Designing a minibinder against an Immunity protein 35 domain-containing protein

The target is an Immunity protein 35 domain-containing protein from Burkholderiales.

Target sequence: MTTQHTADEAVQAYLRRLEQAMDNFGSALPVNANRPPHQLAITSIDEHDFGWVYFYDSAEYVKTGDFLHSLAGNAPVIVDRTTCKLYSCGTAHPVEYYVEEFRKGVRRPL

Starting binder sequence: TALELVDKLIEEGSLSDDELKELIAQLKKPSPENVEVYKKLYKALGKPDVDGDGSNVNFINIVEAAEYIAQ

Predicted starting complex, target first:
Amino acid sequence: MTTQHTADEAVQAYLRRLEQAMDNFGSALPVNANRPPHQLAITSIDEHDFGWVYFYDSAEYVKTGDFLHSLAGNAPVIVDRTTCKLYSCGTAHPVEYYVEEFRKGVRRPL
Amino acid sequence: TALELVDKLIEEGSLSDDELKELIAQLKKPSPENVEVYKKLYKALGKPDVDGDGSNVNFINIVEAAEYIAQ
Repeated sequence: MTTQHTADEAVQAYLRRLEQAMDNFGSALPVNANRPPHQLAITSIDEHDFGWVYFYDSAEYVKTGDFLHSLAGNAPVIVDRTTCKLYSCGTAHPVEYYVEEFRKGVRRPL
Repeated sequence: TALELVDKLIEEGSLSDDELKELIAQLKKPSPENVEVYKKLYKALGKPDVDGDGSNVNFINIVEAAEYIAQ
């Protein structure tokens, strides 16, 4: 049985991997050579009987409230309380759709 | 729409700050149409193909993407 503390650690590690992947892509672009690294922050956590849903956005948006720093495509992450595995959401449907797919066992873990 | 905005960005190479904010706002509203927007953005950025559900989209800083496309 996963605690929320353990779920937090797993999600933070995942967000650090996302930051690194985006930084690696961006560092190859001349326009991005001088940009600061991407930083992501958890913005809210919804608890369910199956586990948690973690929302995130850029740390800059959280700090400043400047909507130009708010991300697109930053779909929330589902954490299974039983296994601590993480599951992505898509961008085509509301988060409730992907939670239902997770409950049905049709989503694959990250 | 977000599709019209991304088409304008790719065609004209820039959007105003208000247009960038609108694109972000539209993309935060989940819809199948947004998957097409992500496909166009990923193609313009040289990223891998987006799946039909958009589940392999991680995140995009829209201002950063627009600056890349503008060059």

All structures and binding effects described here are computed predictions, not experimental findings.

The first design makes the replacements K28M, S55G and E67D in the starting binder, our initial incumbent. Binder Lys28, in helix 2, forms a salt bridge with target Asp57, lies against Phe67, and hydrogen-bonds to Ser70 and the Leu71 backbone. Binder Ser55 only grazes the target, while Glu67 pairs with target Arg35. This variant is predicted to bind far less well than the incumbent. Asp67 keeps its salt bridge, but Met28 retains only the contact with target Phe67. Losing the lysine's polar network is the likeliest cause, though it is not tested alone.

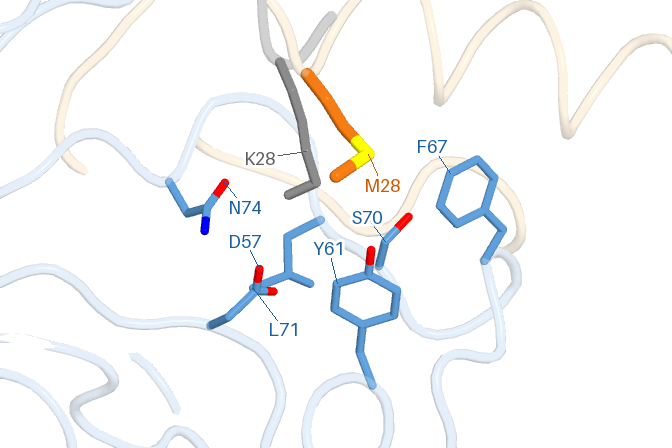
K28M beside target Asp57, Phe67, Ser70 and Leu71, with the old side chain gray, the new one orange and target residues blue. Each close-up shows one of several predicted models, with close polar atoms joined by dashes; the description keeps to bonds found in a majority of the models.

The next design combines P30I, D53Y and E64R. Binder Pro30 rests on target His93 and Pro94, Asp53 bonds to target Thr91, Tyr98 and Arg107, and Glu64 engages target Asn32, Arg35 and His38. In predicted binding, the advantage goes to the incumbent by a wide margin. No reliable pose emerges, so new contacts cannot be read. Plausibly, it is costly to remove acids facing target arginines while adding a positive charge.

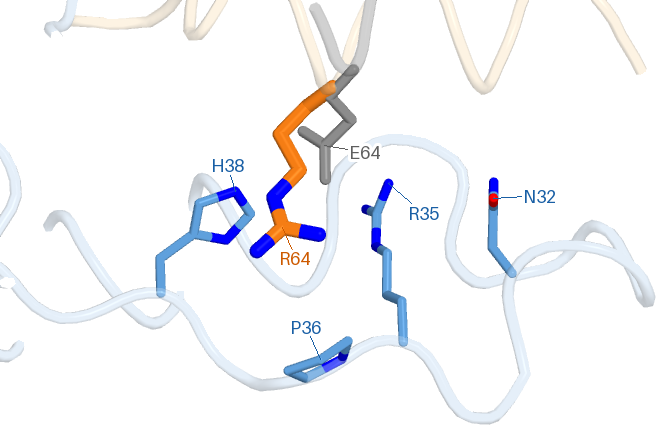
E64R with target Asn32, Arg35 and His38.

Now consider I24T, D53I and V57P. Binder Ile24 touches target Phe67, Leu68 and Ser70, loop residue Asp53 pairs with target Arg107, and Val57 covers target Gly73. With these replacements, the modelled complex appears much less stable than the incumbent's. Thr24 no longer reaches target Leu68, Ile53 finds no lasting partner, and Pro57 only skims the surface. Thinner hydrophobic packing and the missing aspartate bonds may both contribute.

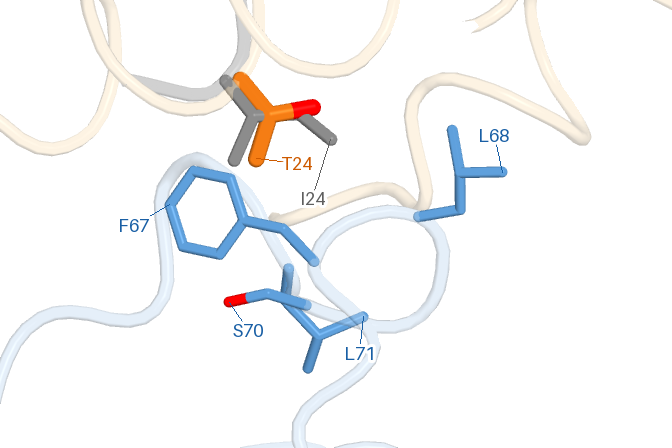
I24T with target Phe67, Leu68 and Ser70.

Another design carries L27Y, D53L and N58H. Binder Leu27 sits on target Ala72, Asp53 holds target Thr91, Tyr98 and Arg107, and Asn58 contacts target Leu18 and Tyr56. This binder is expected to underperform the incumbent badly. Tyr27 extends to target Gly73, but Leu53 and His58 largely disengage, and binder Tyr38 loses its hydrogen bond to the Gly73 backbone. A hydrophobic side chain again seems a poor substitute for Asp53.

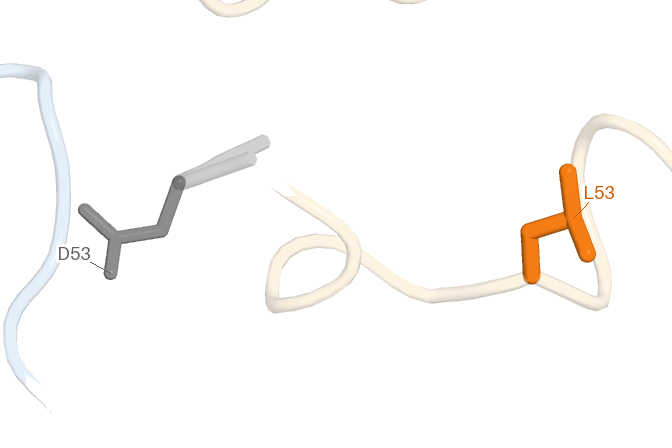
D53L, with the old binder laid onto the new pose and no target residue near enough to draw.

Take F59I, I60M and E67A. Binder Phe59 nestles among target Leu18, Met22, His38, Leu40, Leu71 and Asn74. Binder Ile60 bonds backbone to backbone with target Ala72, and Glu67 pairs with target Arg35. Predicted binding against the incumbent is roughly a tie, and the incumbent stays. Ile59 fills much of the same site, Met60 keeps the backbone bond, and Ala67 gives up the salt bridge. This suggests that neither the ring at 59 nor the charge at 67 is essential.

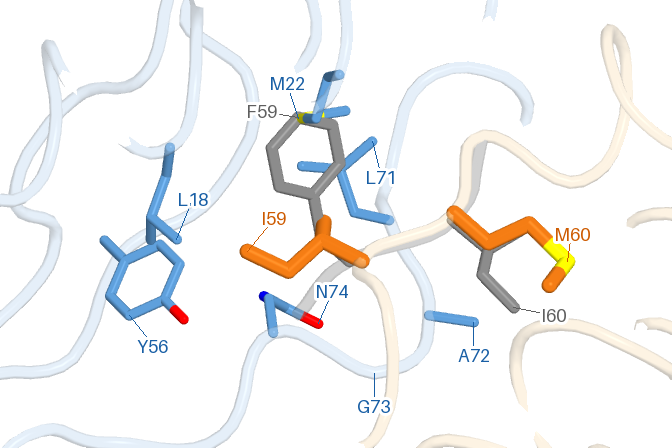
F59I and I60M with target Leu18, Met22, Leu71 and Ala72.

The replacements K28V, E67N and Y68L come next. Binder Lys28 bridges to target Asp57, Glu67 bridges to target Arg35, and Tyr68 leans on target Leu29. The resulting complex is computed to be far less stable than the incumbent's. The binder's new Leu68 spreads over target Phe25, Gly26 and Leu29, but Asn67 has no consistent contact and Val28 touches only target Phe67. Like methionine, valine cannot supply the lysine's polar bonds, which probably matters more than the added packing.

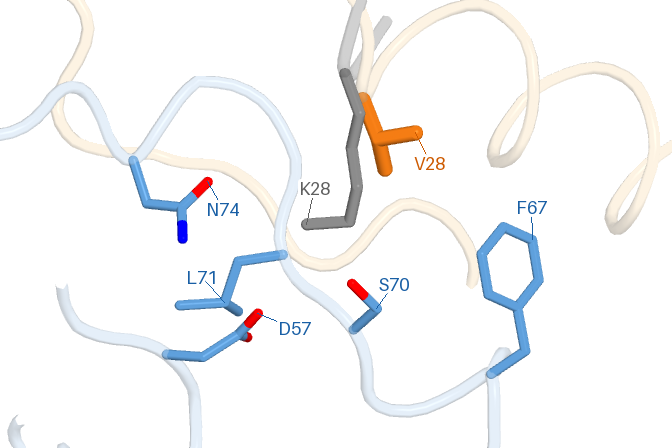
K28V with target Asp57, Phe67 and Ser70.

We turn to K21R, I60Y and E64K. Binder Lys21 lies across target Phe67 and Leu68, Ile60 bonds to the backbone of target Ala72, and Glu64 bonds to target Arg35 and His38. This design is predicted to fall far short of the incumbent in binding. Arg21 gains a salt bridge with target Asp66, but Tyr60 loses the backbone bond and Lys64 sits against target Arg35. A disturbed loop and neighbouring positive charges are both reasonable suspects.

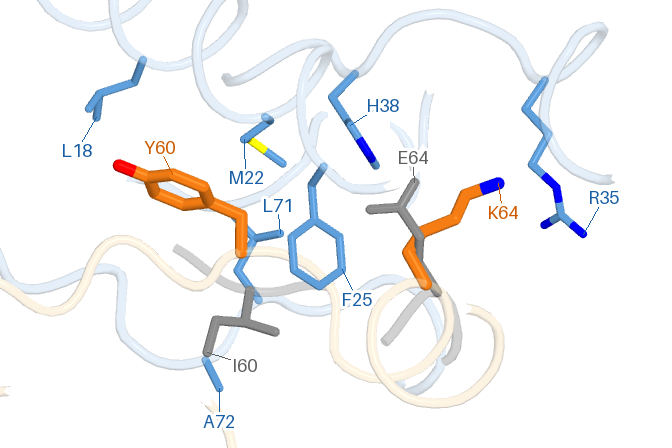
E64K and I60Y with target Phe25, Arg35, His38 and Ala72.

The following design has I24M, N34D and Q71R. Binder Ile24 contacts target Phe67, Leu68 and Ser70, Asn34 brushes target Thr91, and Gln71 rests on target Val31. The computed binding comparison strongly favors the incumbent. Met24 trades target Leu68 for Leu71 and Ala72, Asp34 remains peripheral, and Arg71 leaves target Val31. Binder Asp53 also loses its hydrogen bond to target Tyr98. These modest shifts do not clearly explain so large a drop.

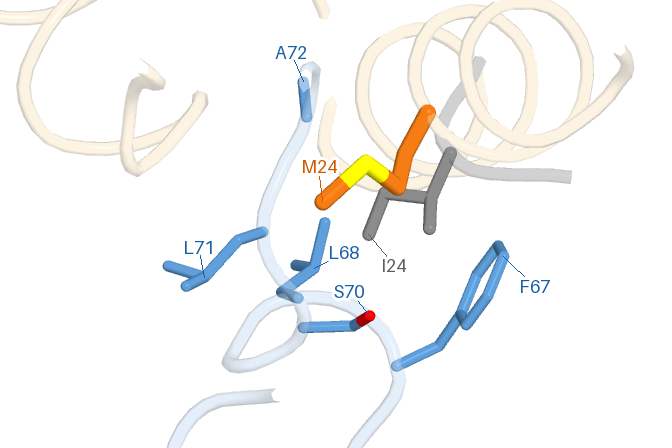
I24M with target Phe67, Leu68, Leu71 and Ala72.

V63A, E64A and E67R all fall in helix 4. Binder Val63 touches target Leu68, while Glu64 and Glu67 both pair with target Arg35. The predicted complex appears less stable than the incumbent's. Ala63 still reaches target Leu68, Ala64 makes no lasting contact, and Arg67 comes close to target Arg35. That arginine now faces a like charge in place of its acidic partners, a likely source of the loss.

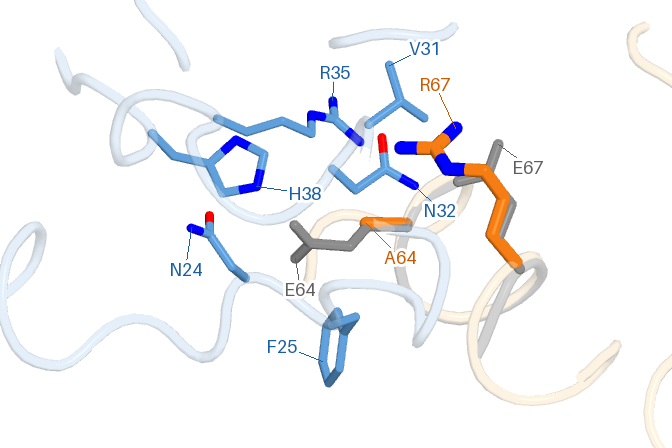
E64A and E67R with target Val31, Asn32, Arg35 and His38.

Next come L45H, F59I and E64D. Binder Leu45, in helix 3, lies at the edge of target Phe25, Phe59 occupies the site around target Leu18 and Met22, and Glu64 pairs with target Arg35. The variant is expected to bind far more weakly than the incumbent. Its pose is too uncertain for contacts to explain this. Since F59I appeared earlier in a tie, suspicion leans toward the other replacements or the combination.

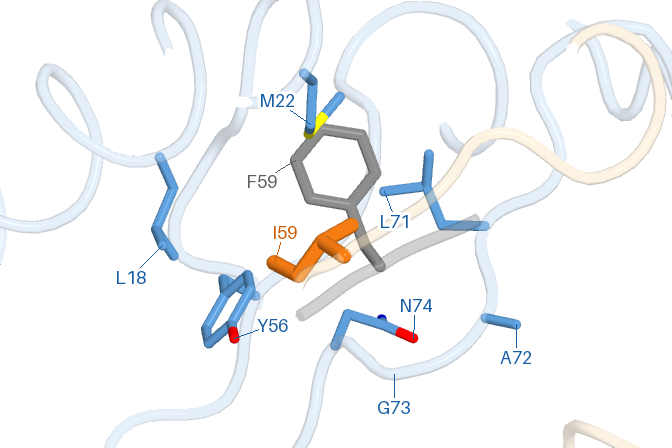
F59I with target Leu18, Met22, Tyr56 and Leu71.

Consider I24M, V35L and G54S. Binder Ile24 sits on target Phe67, Leu68 and Ser70, Val35 touches target Ala92, and Gly54 skims target Gly90 and Thr91. On predicted binding, the advantage lies with the incumbent. Leu35 keeps its contact and Ser54 gains a hydrogen bond with target Ser88. However, Met24 again leaves target Leu68, and binder Asp53 rearranges, losing its salt bridge with target Arg107. Either change could account for the decline.

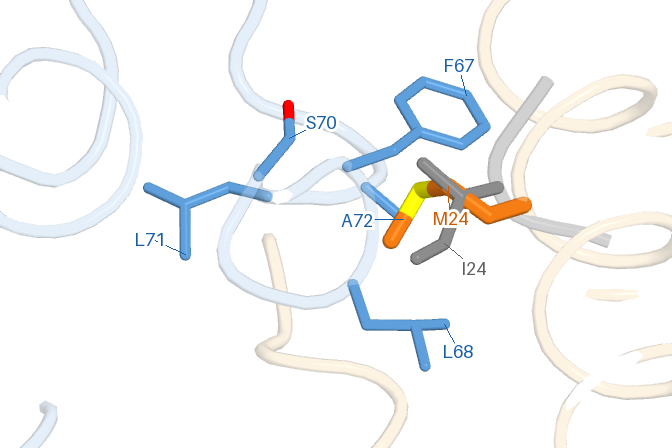
I24M with target Phe67, Leu68, Ser70 and Ala72.

Another design brings together K21H, F59G and E64L. Binder Lys21 touches target Phe67 and Leu68, Phe59 fills the site lined by target Leu18, Met22 and Leu71, and Glu64 bonds to target Arg35 and His38. The modelled complex appears more stable than the incumbent's, so this design becomes the incumbent. His21 stays on target Phe67, Leu64 lies against target Arg35, and Gly59 makes a new backbone hydrogen bond with target Gly73. Glycine may let the loop settle against the target backbone, repaying the lost ring contacts, although no replacement can be credited alone. Evidently the salt bridge at 64 is dispensable in this setting.

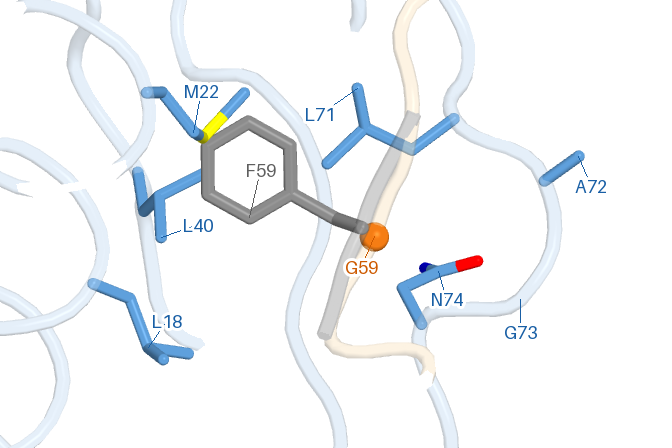
F59G with target Leu18, Met22, Leu71 and Gly73.

On this new background come D17E, L27V and S31P. Binder Asp17 touches target Leu68, Leu27 touches target Ala72, and Ser31 pairs its backbone with that of target Thr91 and Ala92. This binder is predicted to underperform the incumbent by a large margin. No dependable pose is available. Proline lacks an amide hydrogen and restricts the chain, so it could disrupt the backbone pairing, but that is an inference from chemistry alone.

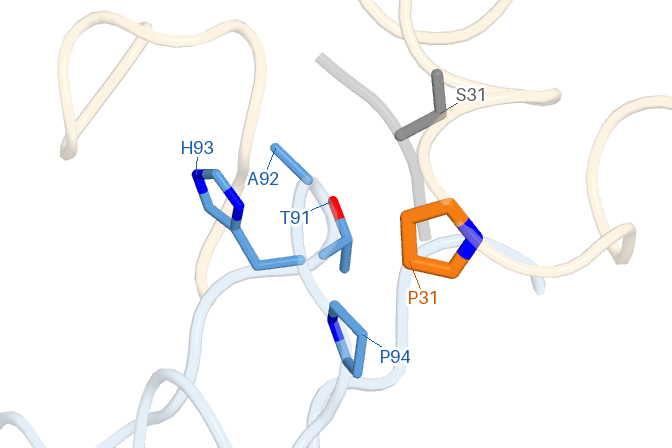
S31P with target Thr91, Ala92, His93 and Pro94.

Now take L20V, E67F and Y68D. Binder Leu20 just grazes target Leu68, Glu67 pairs with target Arg35, and Tyr68 rests on target Phe25 and Leu29. The predicted binding advantage goes to the variant, which becomes the incumbent. Val20 now packs against target Leu68, and the binder's Phe67 covers target Val31. Asp68 still touches target Leu29, while hydrogen-bonding to Asn32 and forming a salt bridge with Arg35. In effect, the acid and the ring exchange places, probably giving each a more suitable partner, though Val20 may also help.

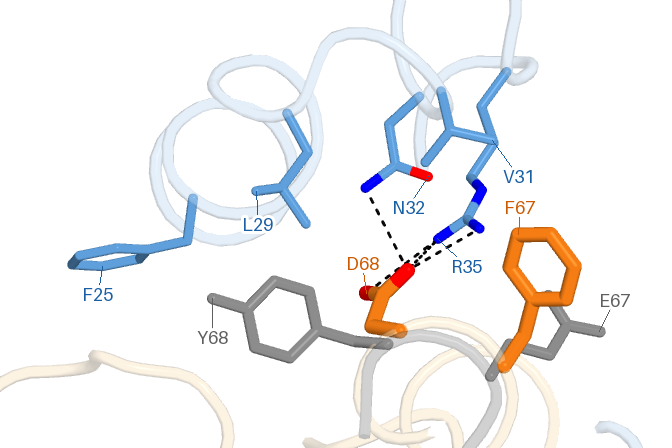
Y68D and E67F with target Leu29, Val31, Asn32 and Arg35.

To that incumbent are added S31M, F67V and Q71D. Binder Ser31 bonds to the backbone of target Thr91 and Ala92, while binder Phe67 covers target Val31 and Gln71 brushes it. The complex is predicted to be much less stable than the incumbent's. Met31 loses the bond to target Ala92, Val67 moves to target Leu29, and Asp71 meets target Ala28. Weakened backbone pairing and an uncovered Val31 are both plausible causes.

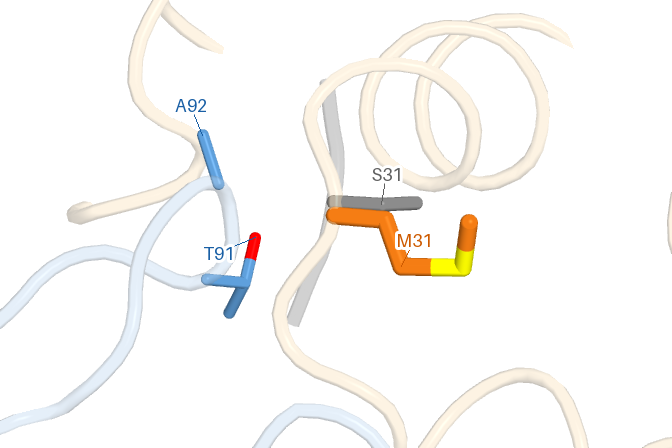
S31M with target Thr91 and Ala92.

A further design carries H21M, S31Y and I62L. Binder His21 touches target Phe67, Ser31 pairs with target Thr91 and Ala92, and Ile62 rests on that same alanine. Its computed binding falls far below the incumbent's. The pose shifts: Met21 gains target Leu68, but Tyr31 loses the bond to target Thr91, Leu62 disengages, and binder Tyr38 and Leu64 lose packing. A bulky residue at 31 may again distort the pairing, with Leu62 possibly adding to the cost.

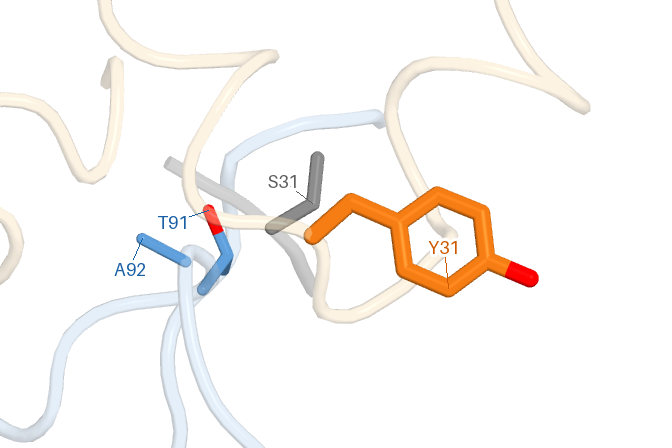
S31Y with target Thr91 and Ala92.

The best design overall carries L20V, K21H, F59G, E64L, E67F and Y68D. It is predicted to bind far better than the starting binder, and its interface is modelled with confidence.

Final binder sequence: TALELVDKLIEEGSLSDDEVHELIAQLKKPSPENVEVYKKLYKALGKPDVDGDGSNVNGINIVLAAFDIAQ

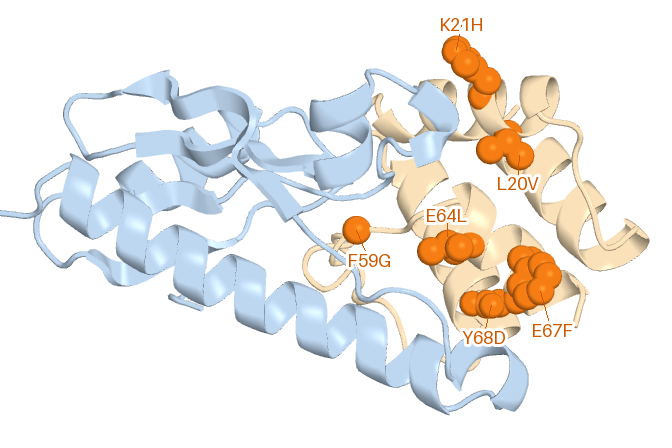
The whole final complex, with the target pale blue, the binder pale orange and side chains that differ from the start as orange spheres.

The predictions favor a binder that follows the target's loop backbones, with Ser31 against target Thr91 and Ala92, and Gly59 and Ile60 against target Gly73 and Ala72. They favor charged anchors, Lys28 for target Asp57 and Asp53 for target Arg107, and branched hydrophobic residues at 20 and 24 for the patch formed by target Phe67 and Leu68. In helix 4, the preferred combination is leucine at 64, an aromatic ring at 67 for target Val31, and an acid at 68 for target Asn32 and Arg35.

The predictions disfavor designs with hydrophobic residues at binder positions 28 or 53, proline or bulk at 31, threonine or methionine at 24, or positive charge facing target Arg35. Because replacements always come in groups, each single-position preference remains an inference.